# A minibinder against the chemoreceptor glutamine deamidase CheD

The target is a probable chemoreceptor glutamine deamidase, CheD, from Verrucomicrobium sp. GAS474. Nothing here has been tested at the bench: all structures and all effects on binding come from a model.

Target sequence: MASGASWIITTYALGSCLGITLYDPAKKIGGMLHAMLPDSKLHQSQGATKIAMFLDSGMNELLAQLKKAGAGSHLECKVFGGSQVMSADKFFRIGDRNIETFKTLSQTLGLRVGAWEVGGHVNRTIKFYLESGQVSVRTPNQPLFWK

Starting binder: QKLSPEKVLEEMRKSGEKVPGGLGSLTVDRSKEDPEKALFIPNDYAESNPNMEYKYTRTTEKDEDGNKIVRNRQRYYYKGKLFMELPTVIEKAQ

Here is the predicted structure of the unmutated complex.
């Protein structure tokens, strides 16, 4: 059996961006969105070609691609990031806006979010282990932890 | 006030960090067959700029704990020089 080659989806330096994992634990099928901005409608001239930049368009595409990959309707959802790292974040509140938007969007999409590792003032690096659905989180000055 | 993707990218670059998914990224496991077929949806940044080249590269590296791993990275080059590396990678232990 070649199952020892289980893959990991890793995304680095989540500041104000959100990293969102969806996972079908029965089929061990999953995916990750790394999105920067809450709402594609504010930038519709770019939205069709930058689908993963925005939470709304990115989540719709992630769900569509998971369905194509054979995922069922029971998806574990976990959310990471939305921190205030850049000096401009105090003015634009990008991290906070992403968190606020995803709270509403997840409800609209019928997703039960099993982990909210969001906010704060540090970057996060996450590793999404497709074998287990577990996500490790690395931040400065803390031991690695799991969600 | 409207959010500008270009302004967000500029502020991220000023912080001294690599632009982490400055264009966003989406990665989906294609079942257990071949996770290397994970779907990325790069924006058309390279298509709109003839001096920009997109490359998907495989490297052998050590992870944060010193383990030997294979990483598959997405990079953009402007006039032959590394311009941007997307922060989302697909990796496995060796």
């Amino acid at each position: 059996m070649a199952s020892g080659a289980s893959w990991i989806i890793t995304t680095y330096a989540l500041g104000s961006c959100l990293g969102i994992t969806l996972y079908d634990p029965a089929k061990k099928i999953g995916g990750m969105l790394h999105a920067m901005l809450p709402d594609s409608k504010l930038h519709q001239s770019q939205g069709a070609t930058k689908i993963a930049m925005f939470l709304d368009s990115g989540m719709n595409e992630l769900l569509a691609q998971l369905k194509k990959a054979g995922a069922g309707s029971h998806l574990e959802c976990k959310v990471f990031g939305g921190s205030q790292v850049m000096s401009a974040d105090k003015f634009f509140r990008i991290g906070d806006r992403n968190i606020e938007t995803f709270k509403t969007l997840s409800q609209t999409l019928g997703l039960r979010v099993g982990a909210w590792e969001v906010g704060g003032h540090v970057n996060r690096t996450i590793k999404f282990y497709l074998e287990s659905g577990q996500v490790s989180v690395r931040t400065p000055n803390q031991p690695l932890f799991w969600k | 006030q409207k959010l500008s993707p270009e302004k967000v990218l500029e502020e991220m670059r000023k912080s001294g960090e690599k632009v982490p998914g400055g264009l966003g990224s989406l990665t989906v496991d294609r079942s257990k067959e071949d996770p290397e077929k994970a779907l990325f949806i790069p924006n058309d940044y390279a298509e709109s700029n003839p001096n920009m080249e997109y490359k998907y590269t495989r490297t052998t590296e050590k992870d944060e704990d010193g383990n030997k791993i294979v990483r598959n990275r997405q990079r953009y080059y402007y006039k032959g020089k590394l311009f941007m590396e997307l922060p989302t990678v697909i990796e496995k232990a060796q």

The 94-residue binder lies along the target's strands. Its S25, T27 and D29 pair through the backbone with target H34, M32 and G30, while its P87, V89 and E91 pair with target Y12, T10 and I8. The binder's first helix and the loop before it cover a largely hydrophobic patch including target M36, L37, M86 and F92.

All mutations are in the binder. Each variant is built on and compared with the current lead, initially the starting design.

## R30K and E36D

This pair is predicted to be neutral. Both loop residues stay peripheral: position 30 grazes target Q65 and K68 instead of Q65 and A69, and position 36 still brushes target W7. Each keeps its charge, which may explain the indifference. Neither mutation is retained.

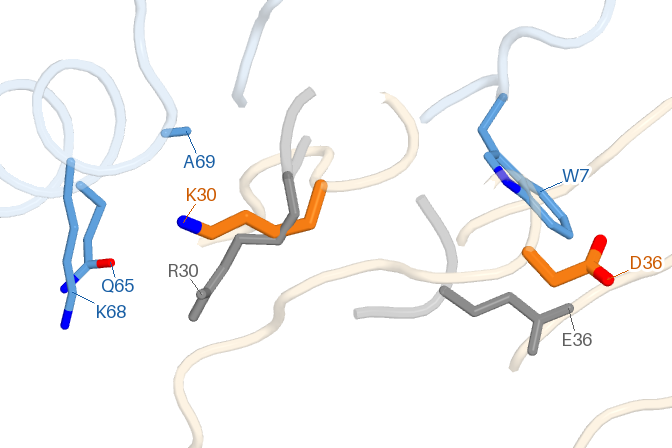
R30K and E36D near target W7, Q65, K68 and A69, with old side chains gray, new ones orange and target residues blue. These views use one predicted model apiece and draw its polar contacts as dashes; the discussion ignores those that don't recur across predictions.

## S4K and P35L

By the model, this variant is less likely to bind. In the binder's loops, L35 settles against target W7, which proline only skimmed, but K4 loses serine's faint touch on target H43. Nearby, binder E6 loses its hydrogen bond to target Q46. Neither mutation can be blamed alone, and both are dropped.

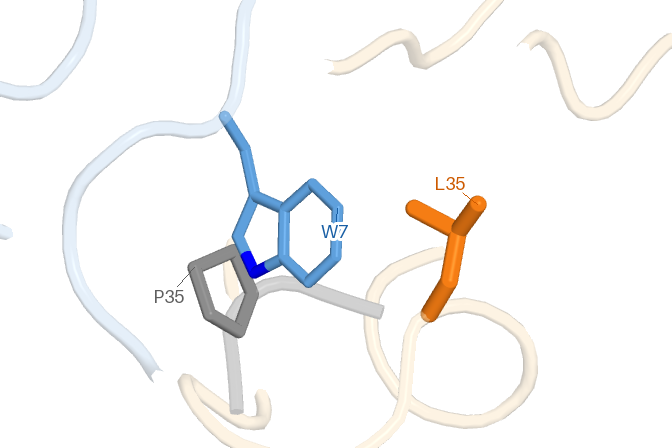
P35L beside target W7, with the old binder laid onto the new pose.

## V28N and R73M

Together these are predicted to be strongly deleterious. V28, in the binder's first strand, rests against target Q65 and L66, whereas R73, in its fourth, has no lasting target contact. The variant cannot be placed with confidence. A polar asparagine may suit valine's partly hydrophobic seat poorly, though R73M could also contribute. The current lead stands.

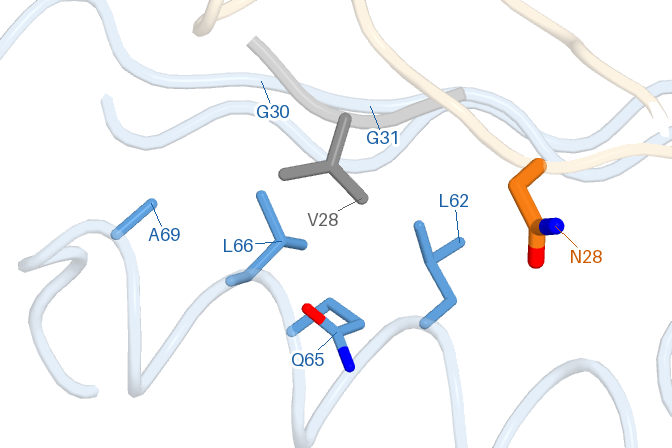
V28N among target G30, G31, L62, Q65, L66 and A69, with the variant laid onto the earlier design's pose.

## G22F

Phenylalanine here makes the binder less likely to bind, by the model. The loop glycine lies lightly against target M36 and M53. The new ring engages M36, but the binder shifts, and its P5 leaves target L37, H43 and M53. The added bulk seems to be accommodated at the helix's expense, and glycine stays.

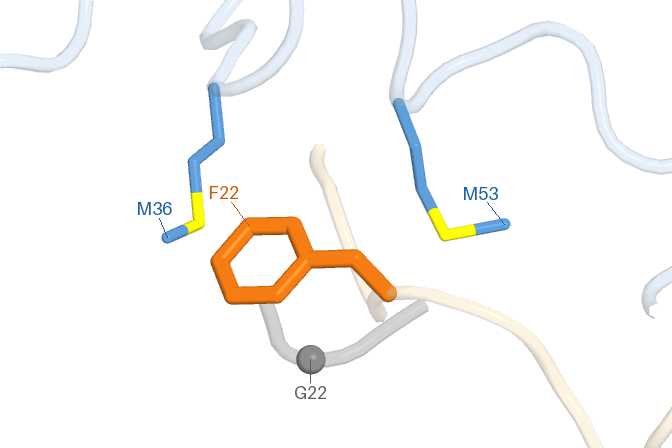
G22F with target M36 and M53, the old binder laid onto the new pose.

## I41L

The predicted effect is neutral. In the binder's second strand, isoleucine just reaches target E61, while leucine leans on target Q65. Elsewhere, binder M12 gains contact with target C17, and binder E6 loses its bond to target Q46. Either hydrophobic isomer appears acceptable, and the current lead keeps isoleucine.

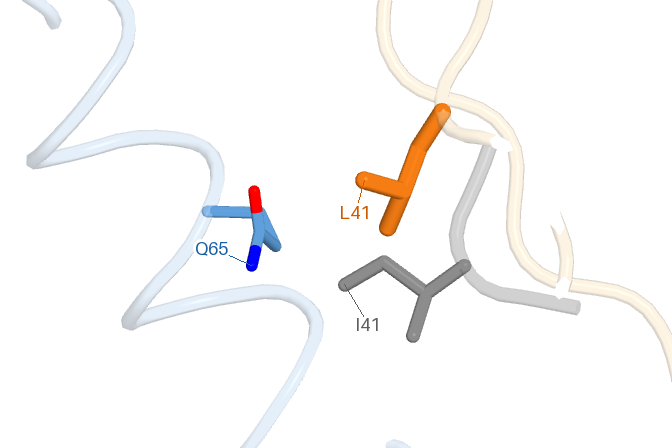
I41L next to target Q65, with the old binder laid onto the new pose.

## G22L and E36F

The combination is predicted to be deleterious. Neither new side chain finds a steady partner, and the light contacts of G22 with target M36 and M53, and of E36 with target W7, disappear. The pose moves, separating binder E6 from target Q46 and binder K7 from target F92. This echoes G22F, although E36F may share responsibility. Both are discarded.

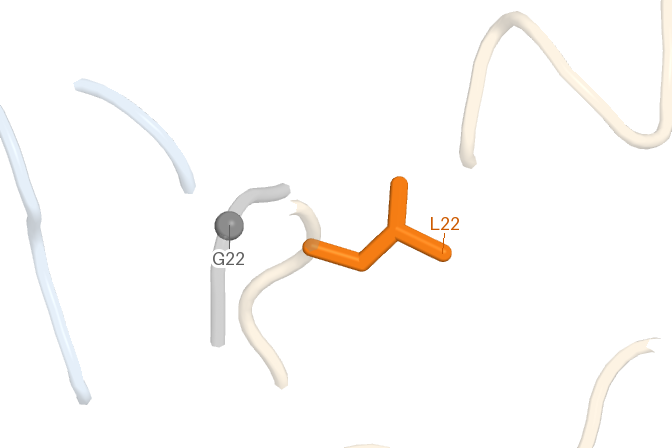
G22L, with the old binder laid onto the new pose and no target residue close enough to draw.

## S31D

The model finds this variant about as likely to bind as the current lead. Neither serine nor aspartate holds a contact with the target from this loop. Neighbouring binder K32 gains hydrogen bonds to target W7 and K28, without a predicted advantage. Serine remains.

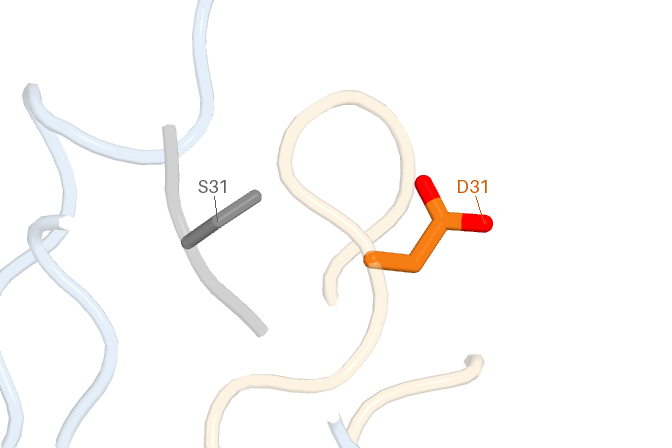
S31D, with the old binder laid onto the new pose and no target residue near enough to show.

## E91N

This mutation is predicted to be beneficial. In the binder's fifth strand, glutamate pairs through its backbone with target I8, lies against that residue, hydrogen-bonds to target T10 and forms a salt bridge with target K127. Asparagine keeps only the backbone pairing.

Elsewhere, binder E17, G21 and R30 gain hydrogen bonds to target S87, H34 and Q65, respectively, while other contacts lapse, including the salt bridge from binder D65 to target R138. The local losses do not explain the result; a shorter, uncharged side chain may let the wider interface settle better. The variant becomes the current lead.

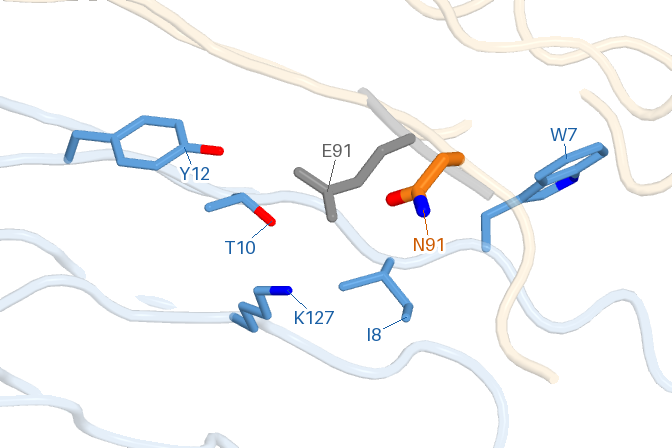
E91N with target W7, I8, T10, Y12 and K127.

## G22A

Alanine is predicted to be neutral. Like glycine in the current lead, it brushes target C17 and M36, and it also just reaches target H34. Given the phenylalanine and leucine variants, the loop seems to have room for a methyl group but perhaps little more. The mutation is not carried forward.

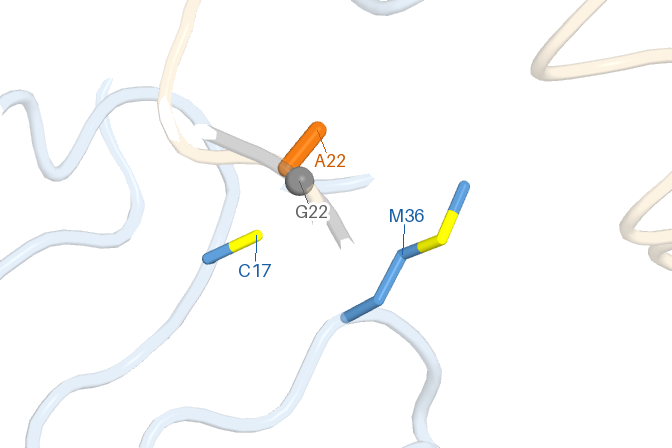
G22A near target C17 and M36.

## S25R and N43L

This variant is far less likely to bind, by the model. In the current lead, strand residue S25 pairs with the backbone of target H34, and loop residue N43 lies against target K50 and M53. No reliable pose emerges for the variant. Arginine might crowd the strand pairing, or leucine might remove a useful polar group, but the two effects cannot be separated. Both mutations are set aside.

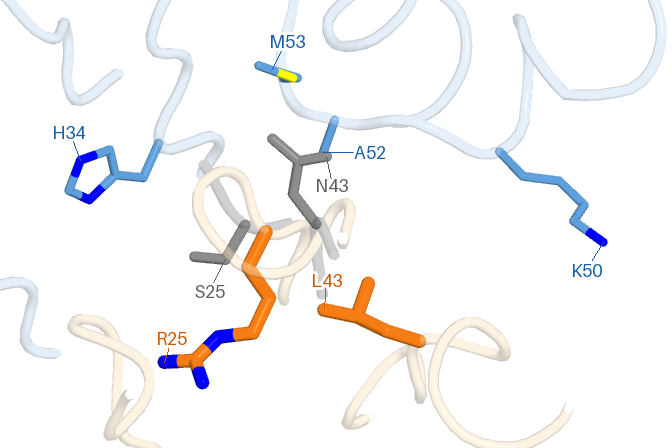
S25R and N43L with target H34, K50, A52 and M53.

## N91F

A strongly deleterious effect is predicted. Phenylalanine meets target W7, but the backbone bond to target I8 is lost and the pose shifts. Binder E17 also parts from target M86 and S87. Both glutamate and asparagine preserve the strand pairing, so the ring plausibly disrupts something worth more than its aromatic contact. Asparagine stays.

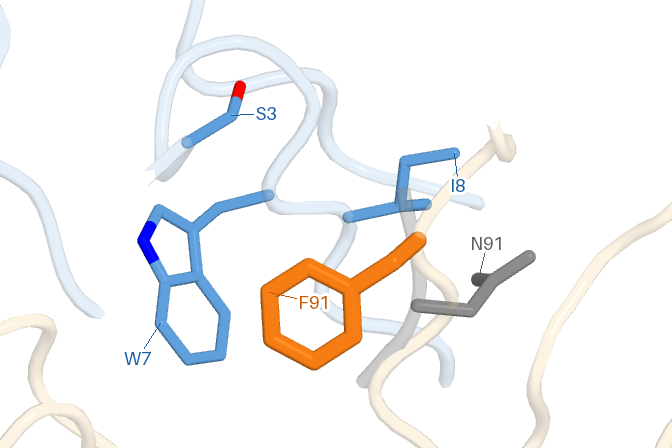
N91F with target S3, W7 and I8.

## L3Q

With glutamine here, the model judges the binder less likely to bind. Near the binder's N terminus, leucine nestles among target L37, P38, F92 and R97, and its backbone bonds to target H43. Glutamine sustains none of these contacts, and binder V8 loses target M36 and I94. A polar amide probably cannot replace leucine as the helix's hydrophobic anchor, and L3 is kept.

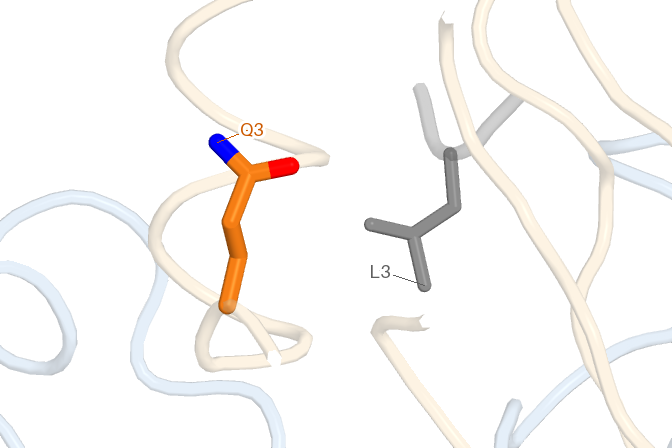
L3Q, with the old binder laid onto the new pose and no target residue within drawing range.

## N43Q and P87E

This pair is predicted to be strongly beneficial. Q43 keeps asparagine's contacts with target K50 and M53 and adds hydrogen bonds to the backbone of target I51, A52 and M53. Its extra methylene plausibly brings the amide within reach.

In the fifth strand, E87 lies against target Y12, as proline does, and restores a backbone bond to it that is present in the starting design but absent from the current lead. Glutamate also generally suits a strand better than proline. Neither mutation is tested alone, so the credit belongs to the pair, and this variant becomes the current lead.

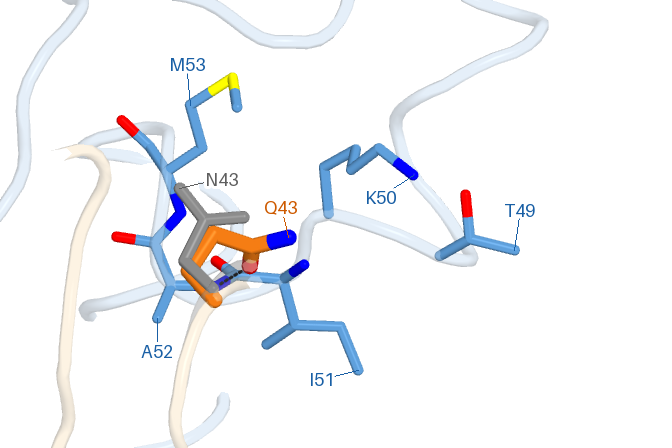
N43Q with target T49, K50, I51, A52 and M53.

## I90L

By the model, the likelihood of binding is essentially unchanged. This fifth-strand side chain trades isoleucine's contact with target W7 for leucine's with target I9. One hydrophobic partner replaces another, apparently an even exchange, and isoleucine is retained.

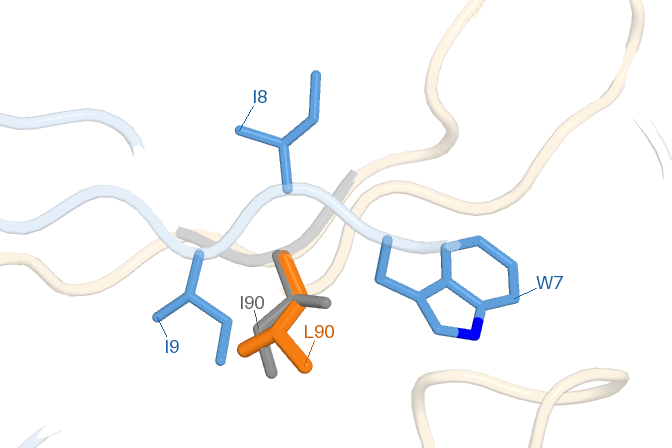
I90L beside target W7, I8 and I9.

## E33S

Serine at this loop position is predicted to be neutral. Both it and glutamate only skirt target W7, suggesting that the charge matters little. Binder A93 gains a contact with target S6, but the current lead is unchanged.

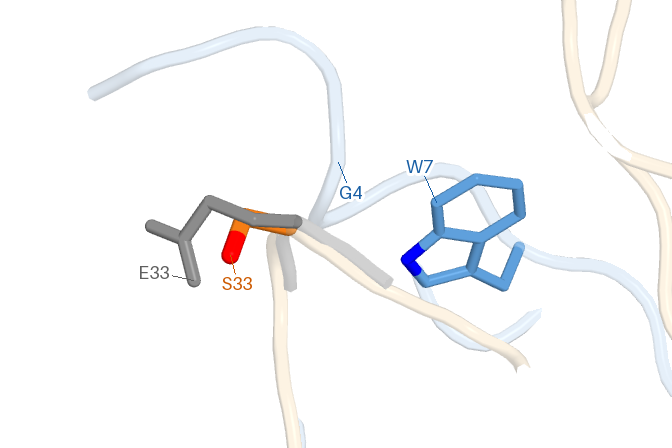
E33S near target G4 and W7.

## The final design

The best design overall carries N43Q, P87E and E91N. By the model, it is far more likely to bind than the starting design, and its interface is predicted with confidence.

Final binder: QKLSPEKVLEEMRKSGEKVPGGLGSLTVDRSKEDPEKALFIPQDYAESNPNMEYKYTRTTEKDEDGNKIVRNRQRYYYKGKLFMELETVINKAQ

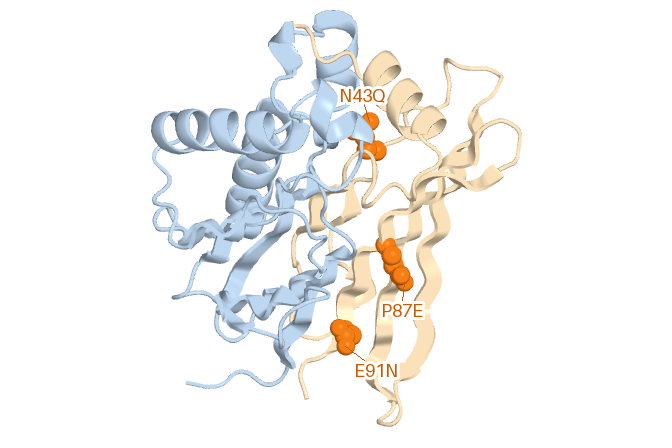
The final complex, with the target pale blue, the binder pale orange and the side chains that differ from the start as orange spheres.

## What the predictions favor

The predictions favor a binder that pairs with the target's strands, using positions 25, 27 and 29 along target H34, M32 and G30, and positions 87, 89, 91 and 93 along target Y12, T10, I8 and S6. At binder position 91, a small neutral amide fares better than glutamate, and phenylalanine fares much worse than that amide.

Hydrophobic side chains cover the patch around target M36, L37, M86 and F92, notably binder L3, P5, V8 and M12, with the direct evidence coming from L3. Glutamine at binder position 43, reaching the backbone of target I51 to M53, is favored together with glutamate at 87.

Binder position 22 is best kept as glycine or alanine. V28N and S25R warrant caution, although each was tried only alongside another mutation. Conservative swaps at binder positions 30, 36, 41 and 90, and polar swaps at 31 and 33, appear tolerated but bring no predicted gain. A new hydrophobic contact is best avoided if it displaces the helix or breaks the strand pairing.